# Interface mutations in a minibinder against an Acidithiobacillus dehydratase

The target was beta-hydroxyacyl-ACP dehydratase from Acidithiobacillus, with the sequence: MKCHEHEFMIPVGHPVFVGHFPGNPMVPGVLLLDTVIYEMETAMGMRITGYRLDTVKFHSPVPPGEPLRLRVTELDGKRVAFEMHAGTRLVAGGGFSGNLLE

The starting design was a 91-residue minibinder: EAYRPLFLRDDDLDAAIRGGFLLYLDELGVGYQPDGPYDPIETFEPSVDGDRVRIRARLRNERTDERLEVDEVMTVAEFLARAARRRARYR

Modelled complex:
Amino acid sequence: MKCHEHEFMIPVGHPVFVGHFPGNPMVPGVLLLDTVIYEMETAMGMRITGYRLDTVKFHSPVPPGEPLRLRVTELDGKRVAFEMHAGTRLVAGGGFSGNLLE
Amino acid sequence: EAYRPLFLRDDDLDAAIRGGFLLYLDELGVGYQPDGPYDPIETFEPSVDGDRVRIRARLRNERTDERLEVDEVMTVAEFLARAARRRARYR
């Protein structure tokens, strides 16, 4: 079972914080999902033309600049489980699968 | 160049559609809210077939047991216009 880890952070001043939210900036949950797609396509060789999410939970918000660690575990050639942490704090997790083009 | 989020890209049709799926979730309020609940996604299954986009989703607020079910079909043009409107909020 292959496991991929990627460390990153969303810098202060990133466009994703515009309007999200005034006076209380936090990383959009969909940006976290975007990073999972990125890892699937770039590090795991999956080609995503469509996808399905299963049992995705957002456990705690992430301020700008907070270091994050994404762990993606390959369940089969098209499905992954992901968990995202800030230190020991669970940020998000769930199931993600991509569809391959024929 | 560093990581560029898919949902902020509109430089080709494929990127715009795939990013649009994430923008659809964003519009539904999925993810973190300042004072609201964090609604888990039970399922989210977007698809595109020819000129049509279909979004099937089930969301559940585990704190209130409130549910939202979505099964929406629209043209690719309608979907992209909606996505562009949402994307503009991020500039």

The target site comprised a helix bearing Val30, Leu31 and Asp34, a strand running from Arg52 to Phe58, and neighbouring loops. All structures and binding effects described here were inferred by computation, and none was measured. Each candidate was compared with its parent, the best design at that point.

## The binder's loops and edge strand

The first candidate combined L8I and Y38W. Binder Leu8 had grazed target His14 and Val16, while binder Tyr38 lay against target Phe58 and Pro61. The variant was predicted to bind about as well as the parent and was not kept. Neither new residue held a steady contact, suggesting that the old contacts were dispensable.

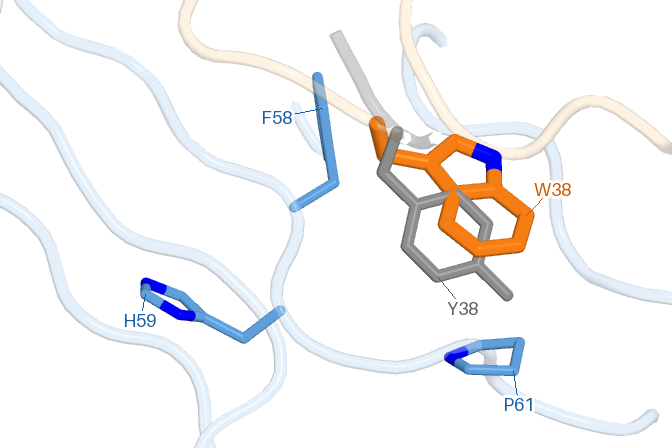
Y38W beside target Phe58, His59 and Pro61, with the old side chain gray, the new one orange and target residues blue. Here and below, any dashes link polar atoms that lie close in one sampled model; the description keeps to bonds found in a majority of the models.

Y38F altered the same tyrosine, while E42V replaced a glutamate whose backbone paired with target Thr55. The mutations seemed not to matter for modelled binding and were left behind. The phenylalanine made no lasting contact, but valine preserved the pairing, which uses only main-chain atoms.

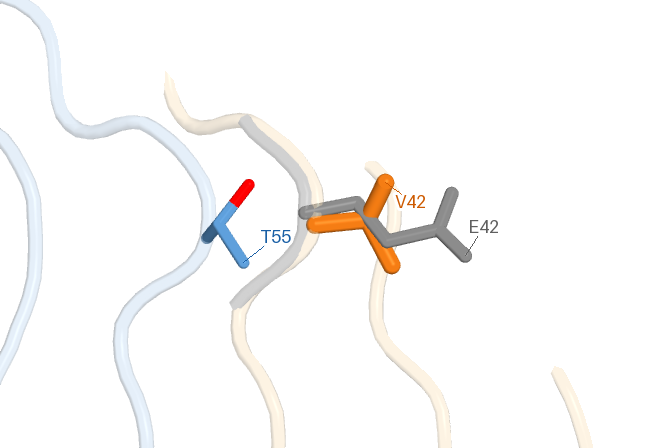
E42V with target Thr55.

L6F and V30F enlarged two loop residues, the first bonded through its backbone to target Asp34, the second touching target Phe58. The pair was computed to be unfavorable for binding. Both rings gained contacts, but binder Tyr32 lost its hydrogen bonds to target Ser60 and Val91, perhaps because the added bulk displaced its loop.

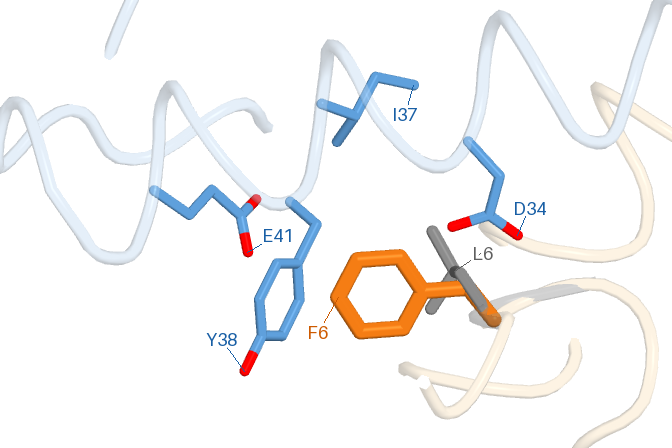
L6F with target Asp34, Ile37, Tyr38 and Glu41.

L25Q changed a helix leucine lightly touching target Val30, Leu33 and Leu53, and E62M replaced the salt-bridge partner of target Lys57. Predicted binding was reduced. Glutamine rested against target Val30, and methionine found no steady partner. Either the missing charge pair or an amide in hydrophobic surroundings could have been responsible.

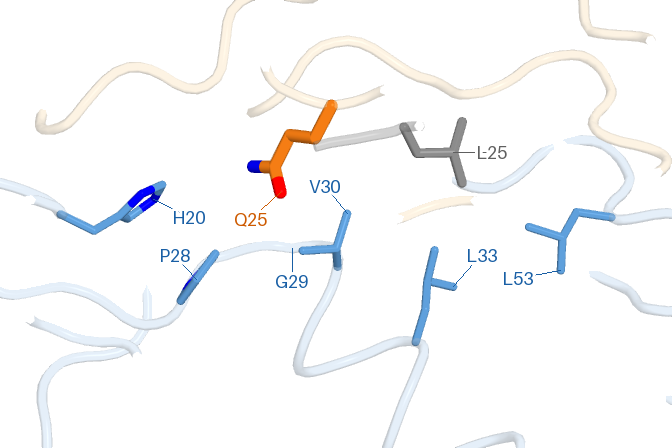
L25Q with target His20, Pro28, Gly29, Val30, Leu33 and Leu53.

F21Y and P40D changed residues lying against target Tyr51 and Lys57, respectively. This variant was predicted to be the stronger binder and became the parent. Both contacts persisted, while binder Asp39 gained a backbone hydrogen bond with target Phe58, which binder Ile41 now also touched. Removing proline may have let the strands pair further, with aspartate suiting the nearby lysine, although this candidate did not separate the two mutations.

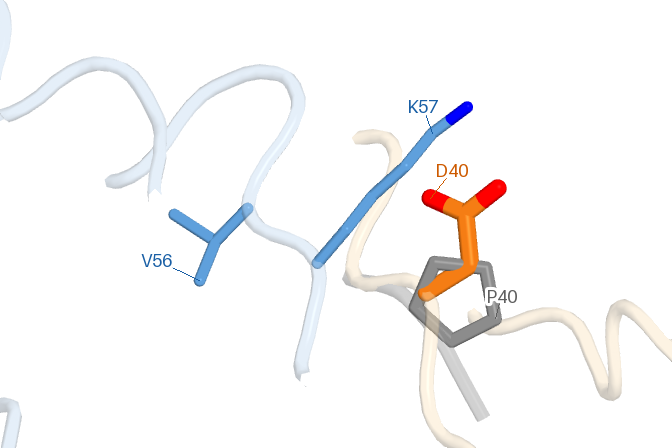
P40D with target Val56 and Lys57.

F7L replaced a ring contacting target Val16, Val30, Leu31 and Asp34, and P34E replaced a proline that now lacked a steady contact. Together they seemed to help modelled binding, and both were carried forward. Leucine kept all those partners except Val16, glutamate reached target Phe21, and binder Asp35 gained a hydrogen bond to the backbone of target Gly29. Either loop may have become better seated.

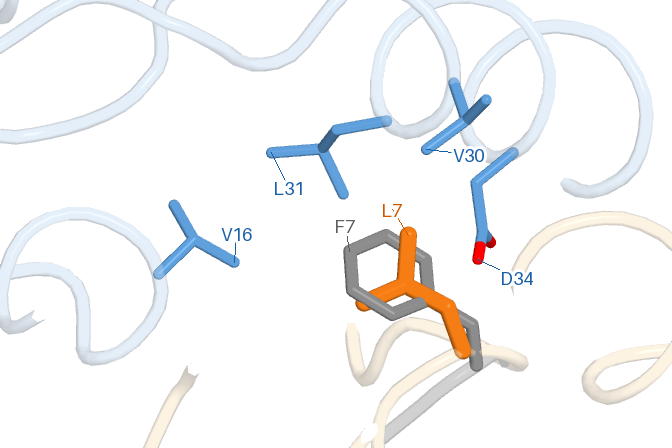
F7L with target Val16, Val30, Leu31 and Asp34.

## Around target Thr55, Lys57 and Phe21

Y21F restored phenylalanine opposite target Tyr51, and E42S shortened the residue paired with target Thr55. The combination was computed to be neutral for binding, so the parent stayed. Both interactions survived. The tyrosine hydroxyl thus appeared unnecessary, pointing to P40D as the likelier source of the earlier gain.

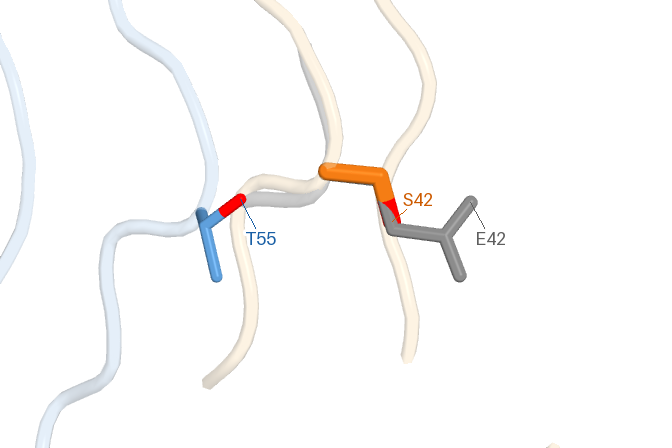
E42S with target Thr55.

E42Q and E62Y removed the charges beside target Thr55 and Lys57. Predicted binding was essentially unchanged, and neither was kept. The backbone pairing held, and tyrosine lay along the lysine, suggesting that the salt bridge was replaceable.

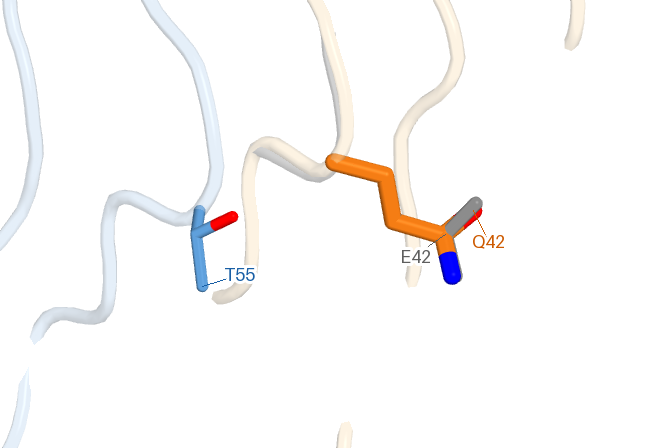
E42Q with target Thr55.

E34R reversed the charge against target Phe21, while E62I again replaced the partner of target Lys57. The variant was expected to be about as good a binder as the parent, which was retained. Each new side chain touched the same target residue as before, so neither position seemed to require an acid.

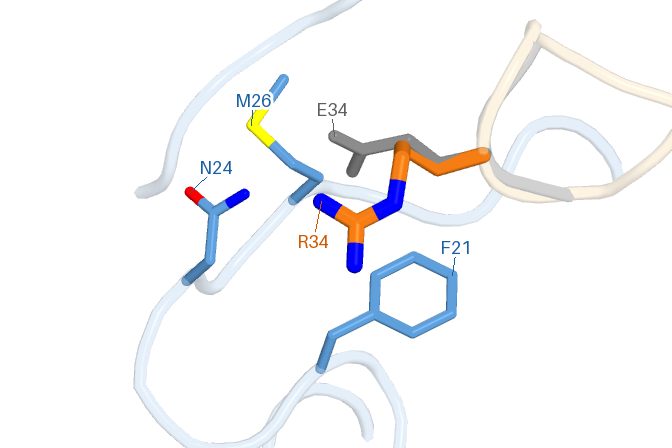
E34R with target Phe21, Asn24 and Met26.

L25S shortened the leucine near target Val30, Leu33 and Leu53, and D35K replaced an aspartate hydrogen-bonded to target His20 and Gly29. The pair seemed to hurt modelled binding. Serine only brushed target Val30, while lysine lay against target Phe21 and Met26 without either bond. Lost hydrophobic cover and lost polar anchoring were both plausible causes.

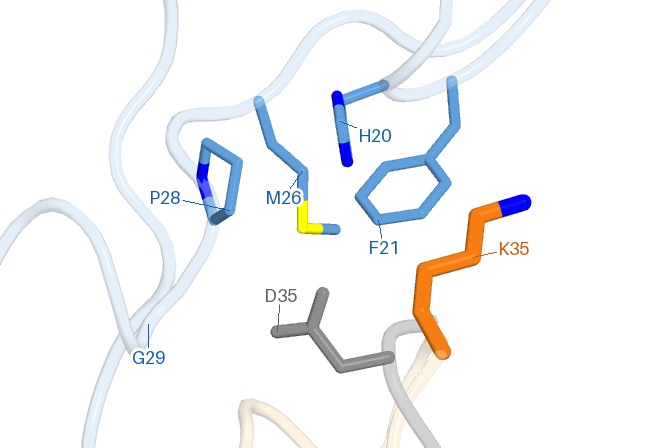
D35K with target His20, Phe21, Met26, Pro28 and Gly29.

## The target helix and its neighbours

Y3E replaced a tyrosine that hydrogen-bonded to target Asp34 and Thr35 and leaned on target Tyr38. Alongside it, I41L altered a side chain contacting target Leu53, Val56 and Phe58. The combination was computed to be unfavorable. Glutamate engaged only target Tyr38, and leucine kept the strand pairing but lost target Phe58. Poorer coverage of either surface could explain the result.

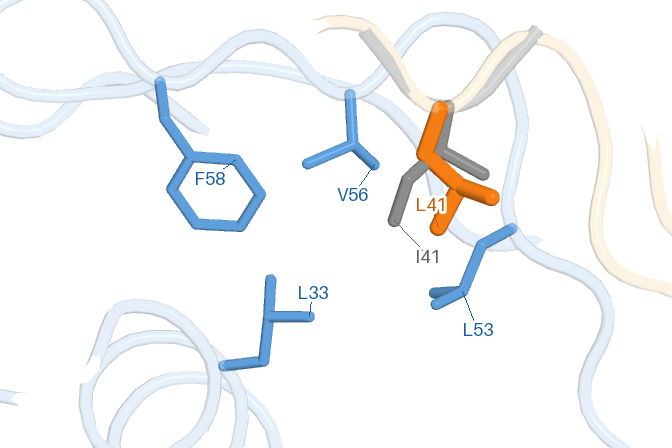
I41L with target Leu33, Leu53, Val56 and Phe58.

D26R changed a residue touching target Val30, and Y90N removed a ring resting on target Val16, His20 and Pro28. Predicted binding fell. Arginine added a contact with target Pro28, but asparagine merely skimmed target Val18 and Gly19. Losing the ring was a plausible cost, although the charge reversal may have contributed.

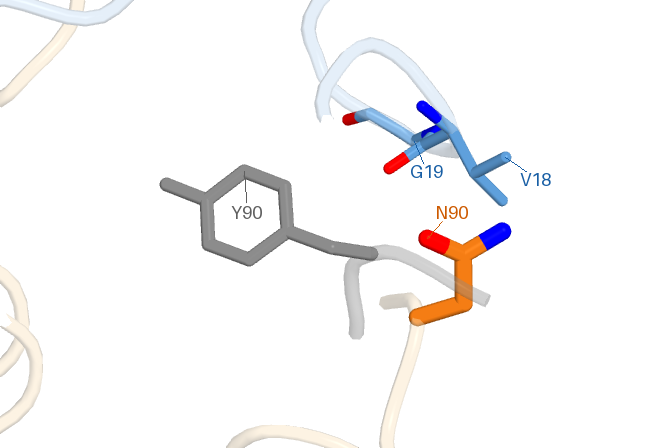
Y90N with target Val18 and Gly19, the old binder laid onto the new pose.

P5F enlarged a proline against target Leu31, and R91Q changed the terminal residue, which scarcely reached target Val18. The variant was predicted to bind about equally well and was not adopted. Glutamine had no steady contact. Phenylalanine spread over target His14, Leu31, Asp34 and Thr35, while binder Tyr3 lost some of its hold on the last two, so gains and losses may have cancelled.

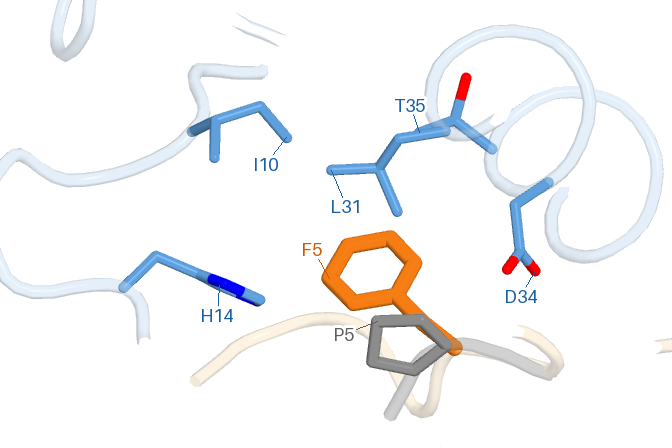
P5F with target Ile10, His14, Leu31, Asp34 and Thr35.

## The loops bordering the target helix and strand

Y32W replaced a tyrosine nestled among target Gly29, Leu32 and Phe58 through Pro61, with hydrogen bonds to the backbones of target Ser60 and Val91. The accompanying Y38F changed a residue now without steady contact. The pair seemed to hurt computed binding. Tryptophan touched more of the target but lost the Val91 bond, and phenylalanine remained unengaged. Since Y38F had been tolerated earlier, Y32W was the likelier cause.

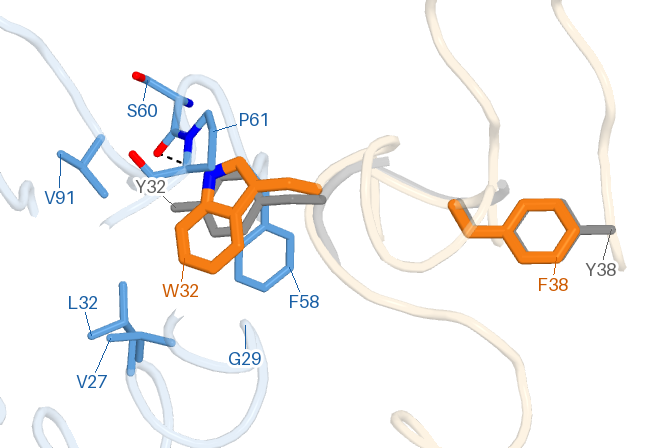
Y32W and Y38F with target Val27, Gly29, Leu32, Phe58, Ser60, Pro61 and Val91.

T43I changed a threonine grazing target Leu53 and Asp54, and Y90W enlarged the ring on target Val16, His20 and Pro28. These mutations were predicted to be unfavorable. Isoleucine met target Arg52, and tryptophan extended to target Val30 and Leu31, but binder Arg18 lost its bond to target Ile48 and its contact with target Thr49. The extra bulk may have shifted the binder.

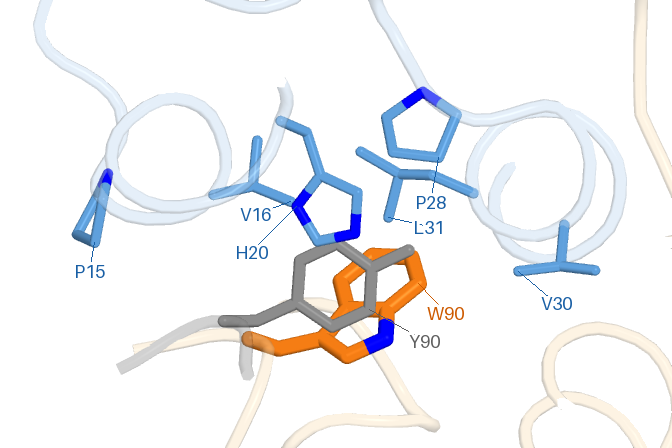
Y90W with target Pro15, Val16, His20, Pro28, Val30 and Leu31.

Y3N and Y32M removed two hydrogen-bonding rings, one on the target helix and one beside target Ser60 and Val91. Modelled binding was reduced. Asparagine hardly reached target Tyr38, while methionine touched target Phe58, His59 and Ser60 without hydrogen bonds. Either loss could have mattered, since neither replacement offered a broad, flat face.

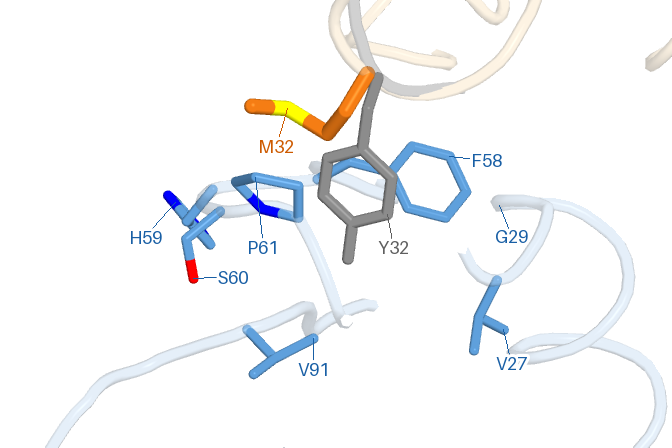
Y32M with target Val27, Gly29, Phe58, His59, Ser60, Pro61 and Val91.

## Around target Leu33 and Asp34

Y21F, opposite target Tyr51, was next combined with L25Y, at the leucine lightly touching target Val30, Leu33 and Leu53. The variant was predicted to be a far weaker binder than the parent. The new tyrosine pressed against both target leucines, while binder Phe21 only brushed target Tyr51. Because Y21F had been tolerated before, crowding at position 25 was the likelier explanation. Taken with the glutamine and serine variants, this suggested a space suited to a medium-sized nonpolar residue.

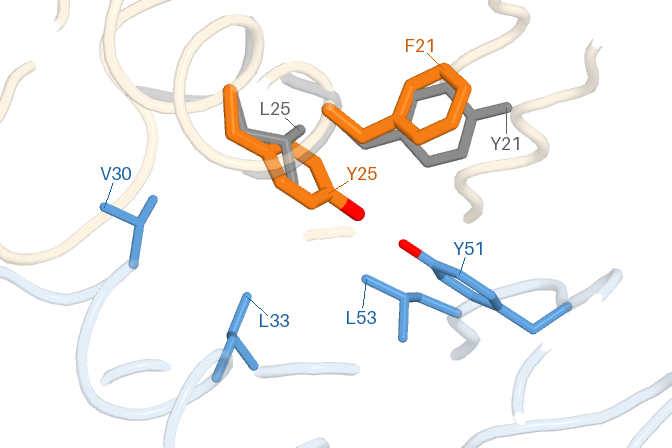
L25Y and Y21F with target Val30, Leu33, Tyr51 and Leu53.

Y3W enlarged the ring on target Asp34, Thr35 and Tyr38, and E62Q neutralized the partner of target Lys57. The pair seemed not to matter for predicted binding and was not kept. Glutamine still touched the lysine. Tryptophan lost the tyrosine's hydrogen bonds but also reached target Ile10 and Leu31, and this wider coverage may have compensated.

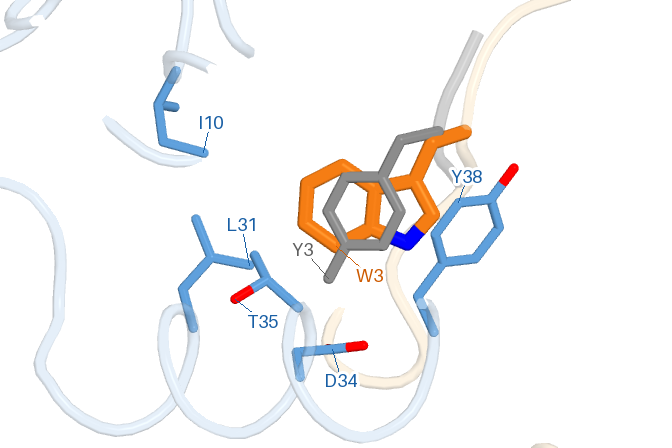
Y3W with target Ile10, Leu31, Asp34, Thr35 and Tyr38.

## The interface as a whole

The best design carried F7L, F21Y, P34E and P40D, had a confidently modelled interface, and was predicted to bind better than the starting design. Its sequence was: EAYRPLLLRDDDLDAAIRGGYLLYLDELGVGYQEDGPYDDIETFEPSVDGDRVRIRARLRNERTDERLEVDEVMTVAEFLARAARRRARYR

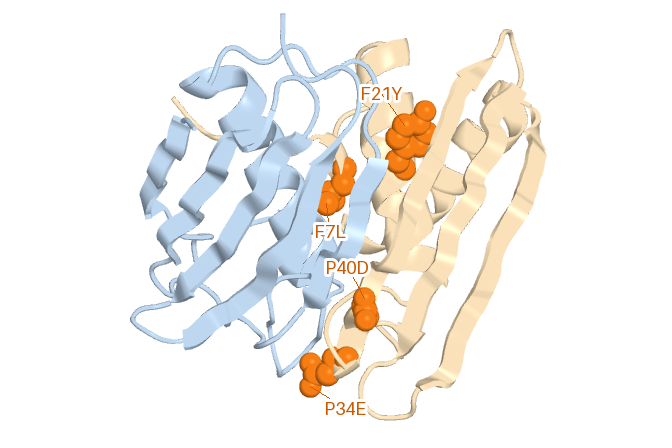
The final complex, with the target pale blue, the binder pale orange and side chains that differ from the start as orange spheres.

The predictions favored a binder strand paired with the target between Leu53 and Phe58, with aspartate rather than proline at binder position 40 and isoleucine at 41. Along the target helix, they favored an aromatic residue at binder position 3, leucine at 7 and 25, and backbone hydrogen bonds to target Asp34. Binder Arg18, Tyr32 and Asp35 supplied polar anchors, while binder Tyr90 covered the target's loops. Binder positions 38, 42 and 62 tolerated several side chains, and position 34 accepted either charge.

Because mutations came in pairs, these individual preferences remained inferences. Within that limit, the predictions argued against polar or bulky residues at binder position 25, smaller polar residues at 3, lysine at 35, and replacing the tyrosines at 32 and 90. They favored preserving existing hydrogen bonds and fit over adding larger rings for extra contact.